User: The target is an HPt domain-containing protein from Tepidimonas.

Target sequence: MTSPLINSANLDELLSLLGEEFRDIARLFVDQLQGELAGLRAARAAQDWTGLYRRAHALKGSSGNMGATALSESAARLERAAREGDLEGVEREMAAIEHLAPQTVQALQAGRYV

Starting minibinder sequence: MMTPEELKAYKRKQISRLKEVAKKKAEEVEESVAEGDPKQAAKNIHQLSILHNAIDFLKDRLASV

This is the structural model for those sequences.
């Protein structure tokens, strides 16, 4: 069993508490994802391992806080791999993140959180 | 399209609003504890936690600019 793309129970609670303001916040999360992916790609291409680890850490935090569970867990593994010099792990988790990000957006759209 | 300054101001405003909602939820936690209703207290604590996650999301995005 893999982690869910989104924690819909928590997102439903946030939507209940905040209404449309939550959708505005969720849209900010979606809007920033392409830039975060581009930053990860640029750091890897430059072999900037410190930058890669820091960007993975930021993605882990933002994804986790917004209930994007699968994406957050993959970012955590990327952060660890970059910190430990595990280049195979870096490549694996970079590819996973590229796959998970659009699925996460589609899940948020399907749930009408955005 | 928002400028960086406009986006930062928007995020600060949203953080302030969410903190007000979280403050009211924290009062509800205290009330449910005082009333001896542990199921309602647990529900209120969980809602407060996920409000803080949303606040942390906005703070992290603000700090990273």
């Amino acid at each position: 069993m893999t982690s869910p793309l989104i924690n819909s129970a928590n997102l439903d609670e946030l939507l209940s508490l905040l209404g449309e303001e939550f959708r505005d916040i969720a849209r900010l999360f979606v809007d920033q994802l392409q830039g975060e992916l581009a930053g990860l790609r640029a750091a890897r291409a430059a072999q900037d391992w410190t930058g890669l680890y820091r960007r993975a850490h930021a993605l882990k935090g933002s994804s986790g806080n917004m209930g994007a569970t699968a994406l957050s867990e993959s970012a955590a593994r990327l952060e660890r791999a970059a910190r430990e010099g595990d280049l195979e792990g870096v490549e694996r988790e970079m590819a996973a993140i590229e796959h998970l990000a659009p699925q996460t957006v589609q899940a948020l759209q399907a749930g009408r959180y955005v | 399209m928002m400028t960086p300054e406009e986006l930062k101001a928007y995020k600060r405003k949203q953080i302030s609003r969410l903190k007000e909602v979280a403050k009211k939820k924290a009062e509800e936690v205290e009330e449910s504890v005082a009333e001896g209703d542990p199921k309602q207290a647990a529900k209120n604590i969980h809602q407060l936690s996920i409000l803080h996650n949303a606040i942390d999301f906005l703070k992290d995005r603000l700090a990273s600019v």

All structures and changes in binding discussed here are computed predictions, not measurements. How does R17H fare?

Reply: R17H is favored by the calculation and becomes the baseline. In the binder's first helix, Arg17 forms a salt bridge with target Glu21. His17 stays against that glutamate and hydrogen-bonds to it, while binder Leu18 gains a contact with it too. A compact polar partner may suit Glu21 better than a long, flexible, charged one.

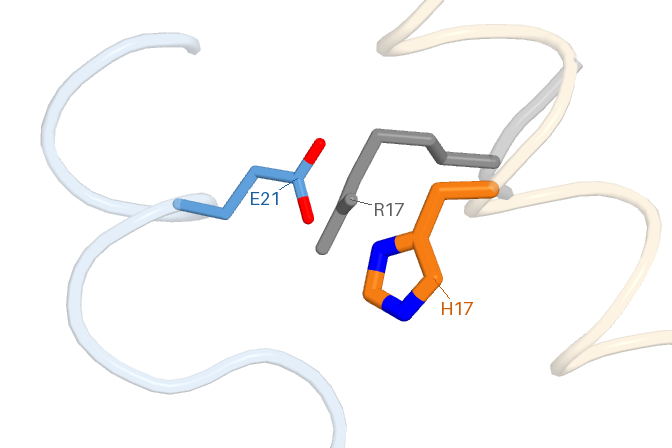
R17H beside target Glu21, with the old side chain in gray, the new one in orange and the target in blue. The close-ups each come from a single predicted structure, whose polar contacts are dashed; the description keeps to bonds found in a majority of the models.

User: What about L18Y/L51K?

Reply: The calculation strongly disfavors this mutant. In the baseline, binder Leu18 rests against target Leu18, Glu21 and Ile25, and binder Leu51, in the second helix, meets target Leu17 and Leu18. The mutant cannot be placed reliably on the target. A bulky ring and a charge probably fit this largely nonpolar patch poorly, but their effects cannot be separated.

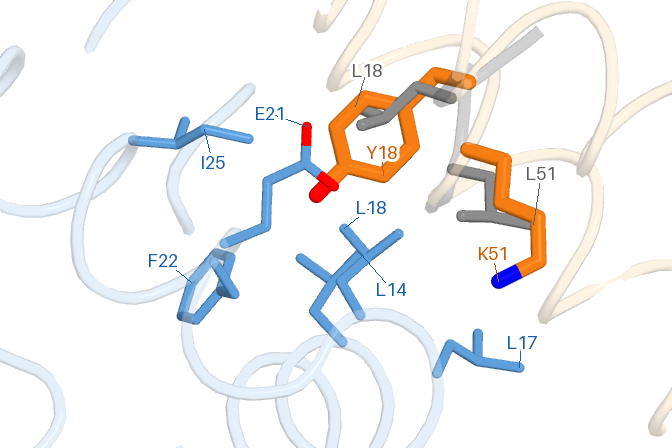
L18Y/L51K laid onto the earlier design's pose, with target Leu14, Leu17, Leu18, Glu21, Phe22 and Ile25.

User: What happens with I50A?

Reply: It is disfavored. Binder Ile50 reaches from the second helix to target Asn10, Glu13 and Leu14, whereas alanine reaches only Leu14. Binder Gln47 picks up some packing against Glu13, apparently too little to replace the surface that the larger side chain covers.

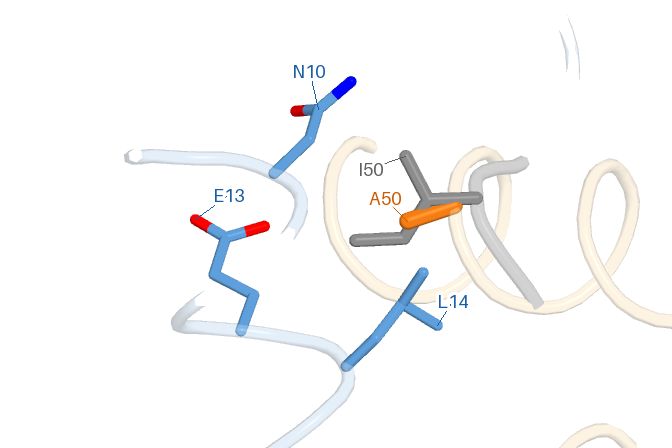
I50A with target Asn10, Glu13 and Leu14.

User: And H46T?

Reply: H46T is heavily disfavored by the calculation. Binder His46, in the second helix, hydrogen-bonds to target Asn10, and with threonine there is no dependable model of the complex. Threonine branches close to the backbone and tends to suit helices poorly, which could matter here, though the contacts do not establish a cause.

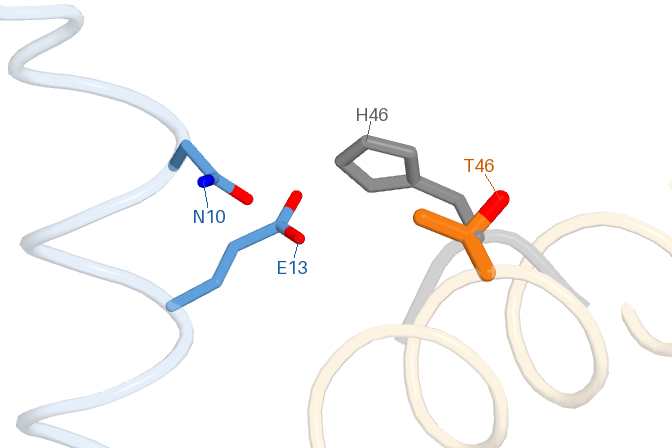
H46T near target Asn10 and Glu13.

User: How does K25E compare with the baseline?

Reply: It is disfavored by a wide margin. Binder Lys25, in the first helix, only grazes target Leu17, and the mutant has no trustworthy bound arrangement, so direct contacts explain little. One possibility is that reversing the charge causes repulsion from a target face that carries Glu13 and Glu21.

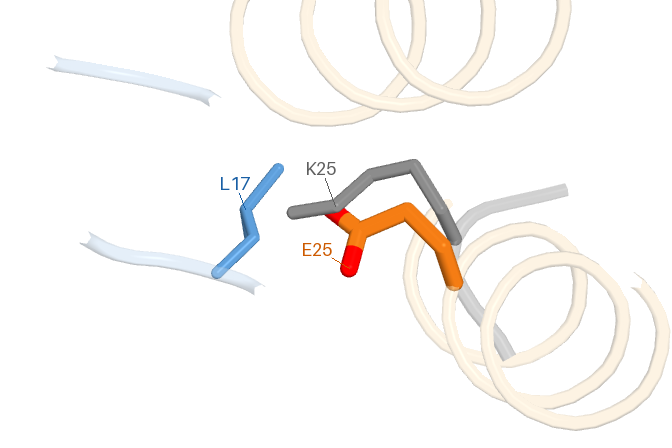
K25E beside target Leu17.

User: What does I50L do?

Reply: The calculation favors I50L, and it joins R17H in the baseline. Leucine touches the same target residues as isoleucine, namely Asn10, Glu13 and Leu14, so no new partner accounts for the gain. Its branching may fit that surface better, or its greater preference for helices may steady the binder.

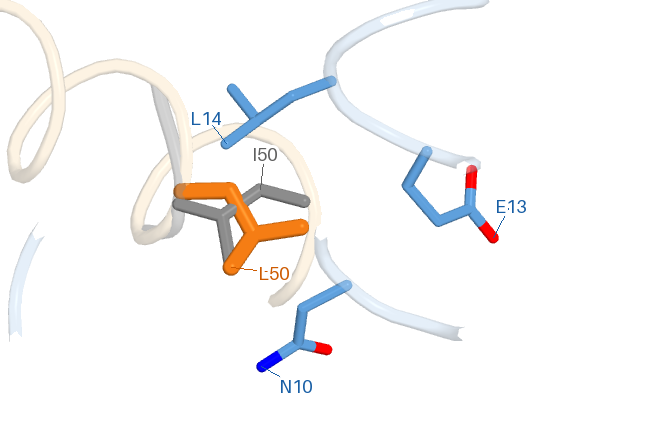
I50L with target Asn10, Glu13 and Leu14.

User: What is the result for F57Y?

Reply: It makes little difference, so Phe57 stays. Either ring extends from the binder's second helix into a site formed by target Ile25, Leu28, Phe29, Ser62 and Met66. Tyrosine adds a hydrogen bond to the Phe29 backbone, and binder Arg61 gains a salt bridge to target Glu36. The cost of taking polar groups out of water may cancel these additions.

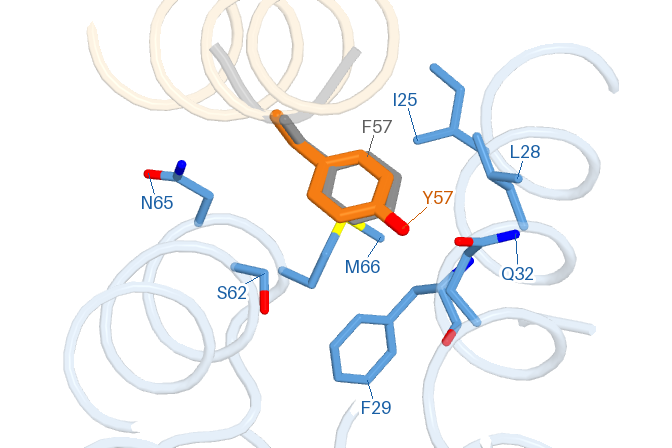
F57Y among target Ile25, Leu28, Phe29, Gln32, Ser62, Asn65 and Met66.

User: How about V21L?

Reply: This substitution is disfavored. Binder Val21, in the first helix, sits against target Leu18, but leucine only brushes target Leu17 and Leu18. The binder's own Leu18 also loses contact with target Ile25, suggesting that the longer side chain disturbs the fit nearby.

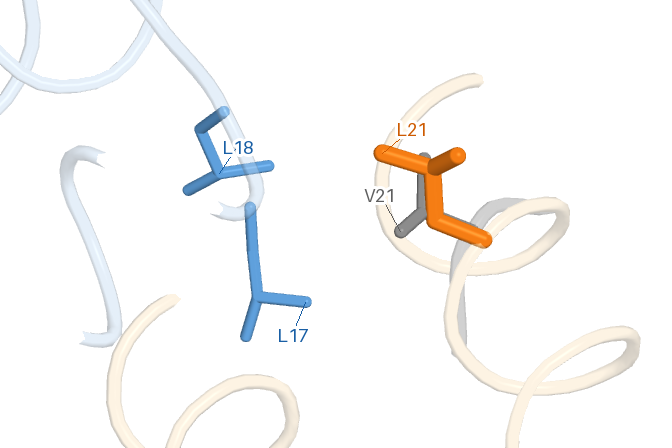
V21L with target Leu17 and Leu18.

User: And L51F/F57N?

Reply: The pair is strongly disfavored by the calculation, and no reliable complex emerges. In the baseline, binder Leu51 lies against target Leu17 and Leu18, while binder Phe57 fills the site around target Phe29 and Met66. Phenylalanine might crowd the first spot, and a small, polar asparagine might leave the second unfilled. Either or both could be responsible.

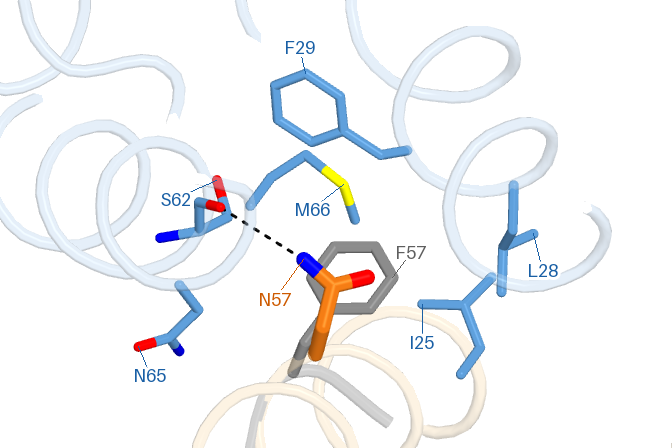
F57N among target Ile25, Leu28, Phe29, Ser62, Asn65 and Met66.

User: How does Q14I/R61L come out?

Reply: It is favored, and both substitutions enter the baseline. Binder Gln14, in the first helix, only skims target Glu21, Asp24 and Ile25, whereas Ile14 settles against Glu21 and Ile25. In the second helix, binder Arg61 contacts target Leu28, and Leu61 contacts both Leu28 and Gln32. Binder Tyr10 and Lys11 gain packing against target Asp24 and Leu28 respectively, while binder Leu18 loses target Glu21. Broader nonpolar coverage of this target helix plausibly helps, although neither substitution can be credited alone.

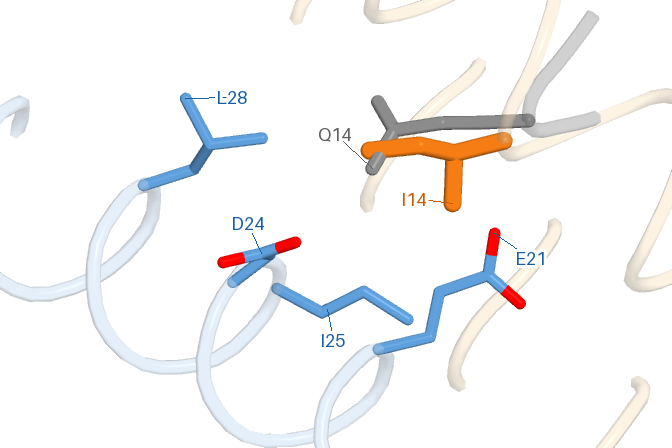
Q14I with target Glu21, Asp24, Ile25 and Leu28.

User: What about V21W/F57V?

Reply: The calculation disfavors it. Binder Trp21 contacts target Leu18 just as valine does, finding no new partner for its bulk. Binder Val57 keeps target Ile25 and Met66 and adds Asn65, but gives up the ring's contacts with Leu28, Phe29, Gln32 and Ser62. Binder Leu61 gains target Phe29 and a backbone hydrogen bond to Gln32, and binder Gln47 gains target Glu13, while binder Leu51 loses target Leu17. Removing the ring is a likely cost, though tryptophan may contribute.

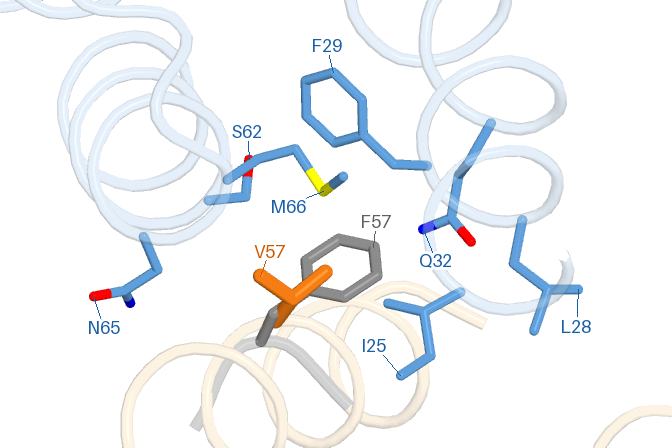
F57V among target Ile25, Leu28, Phe29, Gln32, Ser62, Asn65 and Met66.

User: What happens with L7Y?

Reply: It comes out about level with the baseline and is not kept. Binder Leu7, early in the first helix, hardly reaches target Leu28. Tyrosine makes fuller contact with it, but extra packing at this edge of the interface seems to count for little.

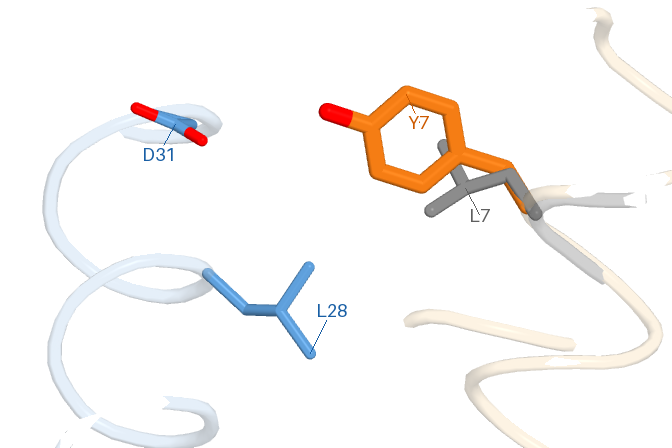
L7Y near target Leu28 and Asp31.

User: And H46N?

Reply: H46N is neither favored nor disfavored, so binder His46 remains. Asparagine loses the hydrogen bond to target Asn10 and makes no consistent contact in its place. That bond therefore looks dispensable, and the large penalty for H46T more likely reflects something about threonine, such as its branched shape.

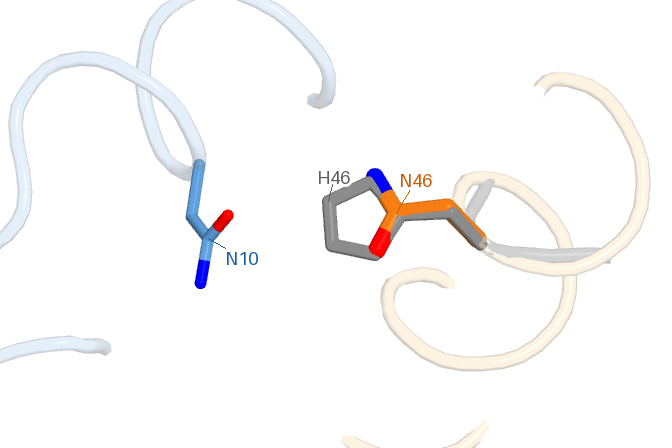
H46N beside target Asn10.

User: How does K11I/D56Q fare?

Reply: This mutant is favored by the calculation and becomes the baseline. Binder Ile11 touches target Leu28 more lightly than lysine does, and binder position 56, in the second helix, only grazes target Asn65 with either side chain. Binder Tyr10 shifts onto target Leu28, giving up its packing and hydrogen bond with Asp24. These contacts do not clearly explain the gain, or show which substitution provides it.

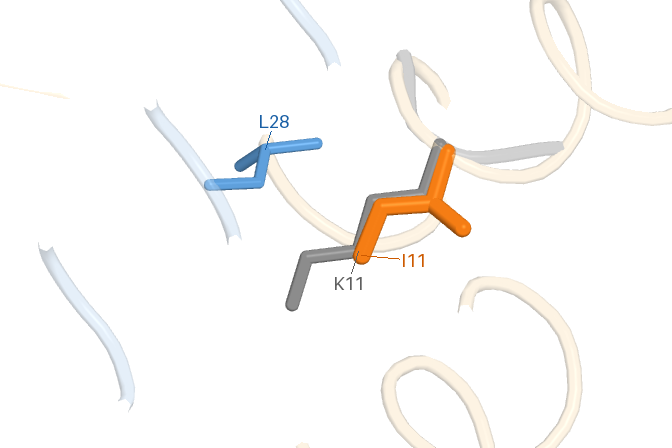
K11I beside target Leu28.

User: What does Q47V/A54L do?

Reply: The result is essentially unchanged, and the baseline stands. Both positions lie in the binder's second helix. Ala54 scarcely reaches target Leu14 and Asn65, whereas Leu54 nestles against Leu14, Phe22, Ile25 and Met66. Binder Gln47 rests on target Leu17, but Val47 only brushes it and Glu13. Elsewhere, binder Tyr10 regains its hydrogen bond to target Asp24, binder Val21 gains target Leu17, and binder Leu50 loses target Glu13. The gains and losses may offset each other.

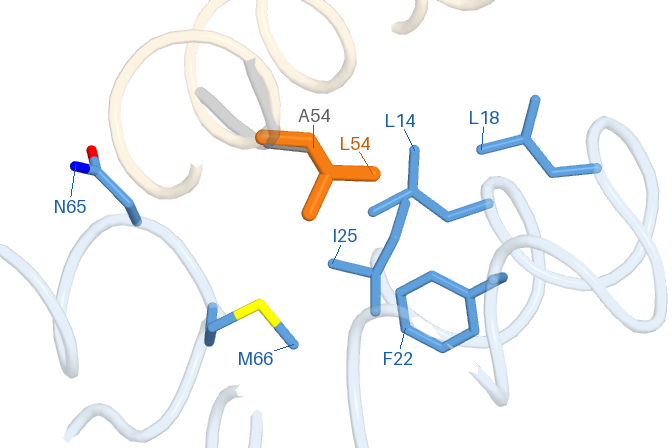
A54L among target Leu14, Leu18, Phe22, Ile25, Asn65 and Met66.

User: How about Q47L?

Reply: The calculation shows no real preference, so binder Gln47 is retained. Leucine trades contact with target Leu17 for Glu13, while binder Val21 picks up Leu17. The packing appears to be redistributed without being improved.

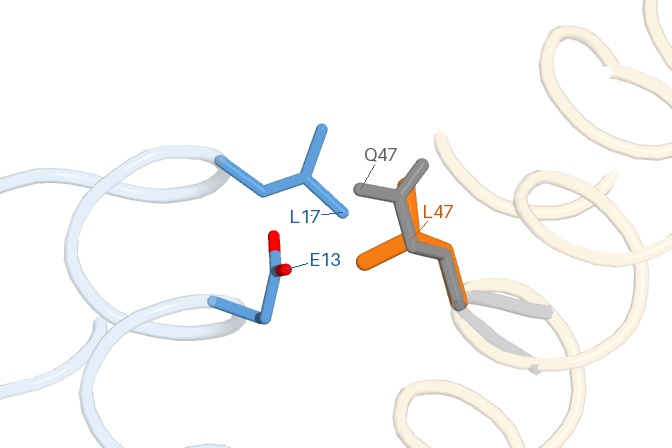
Q47L with target Glu13 and Leu17.

User: And H46N/A54V?

Reply: It roughly ties with the baseline and is not carried forward. Binder Asn46 replaces the hydrogen bond to target Asn10 with a glancing contact. Binder Val54 lies against target Leu14, Ile25 and Met66, where alanine makes little contact. Since H46N alone is neutral in an earlier baseline, the added bulk at position 54 seems tolerated but unrewarded.

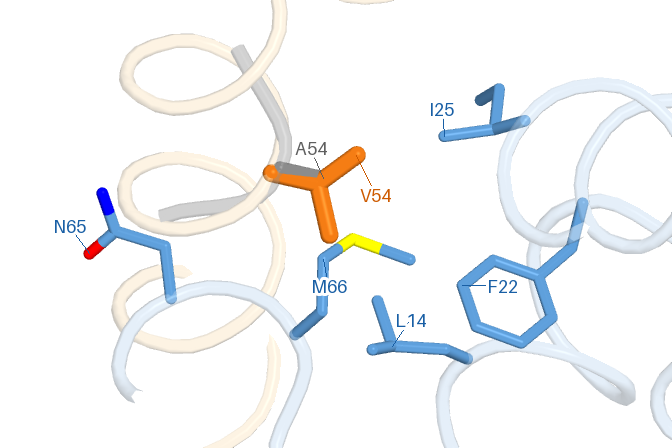
A54V among target Leu14, Phe22, Ile25, Asn65 and Met66.

User: Which design ranks highest overall?

Reply: The one carrying K11I/Q14I/R17H/I50L/D56Q/R61L. The calculation strongly favors it over the starting design, and its interface is predicted with confidence.

Its sequence: MMTPEELKAYIRKIISHLKEVAKKKAEEVEESVAEGDPKQAAKNIHQLSLLHNAIQFLKDLLASV

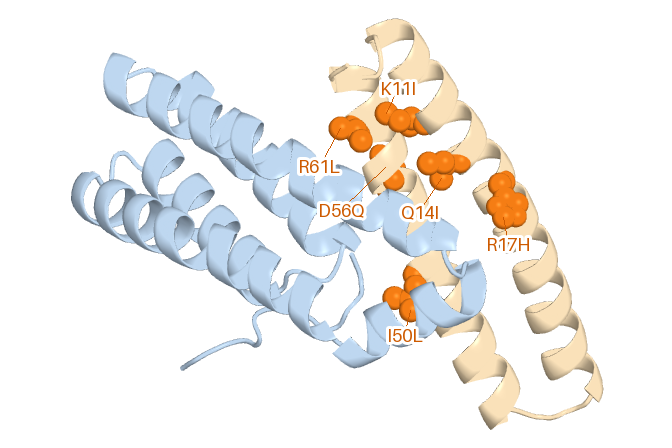
The whole final complex, with the target in pale blue, the binder in pale orange and side chains that differ from the start as orange spheres.

User: What does this target want from a binder?

Reply: The predictions favor a mostly nonpolar face, built from two helices, that covers target Leu14, Leu17, Leu18, Ile25 and Leu28. Binder Leu18, Val21, Leu50, Leu51 and Leu58 supply its aliphatic core, and shape matters: leucine is preferred to isoleucine or alanine at position 50, but valine to leucine at 21. At binder position 57, phenylalanine and tyrosine serve about equally in the site around target Phe29 and Met66.

Around that core, the predictions favor binder His17 opposite target Glu21, Ile14 together with Leu61, and Ile11 together with Gln56. Binder positions 7, 47 and 54 accept the alternatives tried without benefit, so more contact does not always improve predicted binding.

The binder substitutions to avoid are glutamate at 25 and threonine at 46, although asparagine is tolerated at 46. The calculation also disfavors L18Y/L51K, L51F/F57N and V21W/F57V, which argues for keeping the core leucines and the aromatic ring at 57, even though those pairs do not isolate a single cause.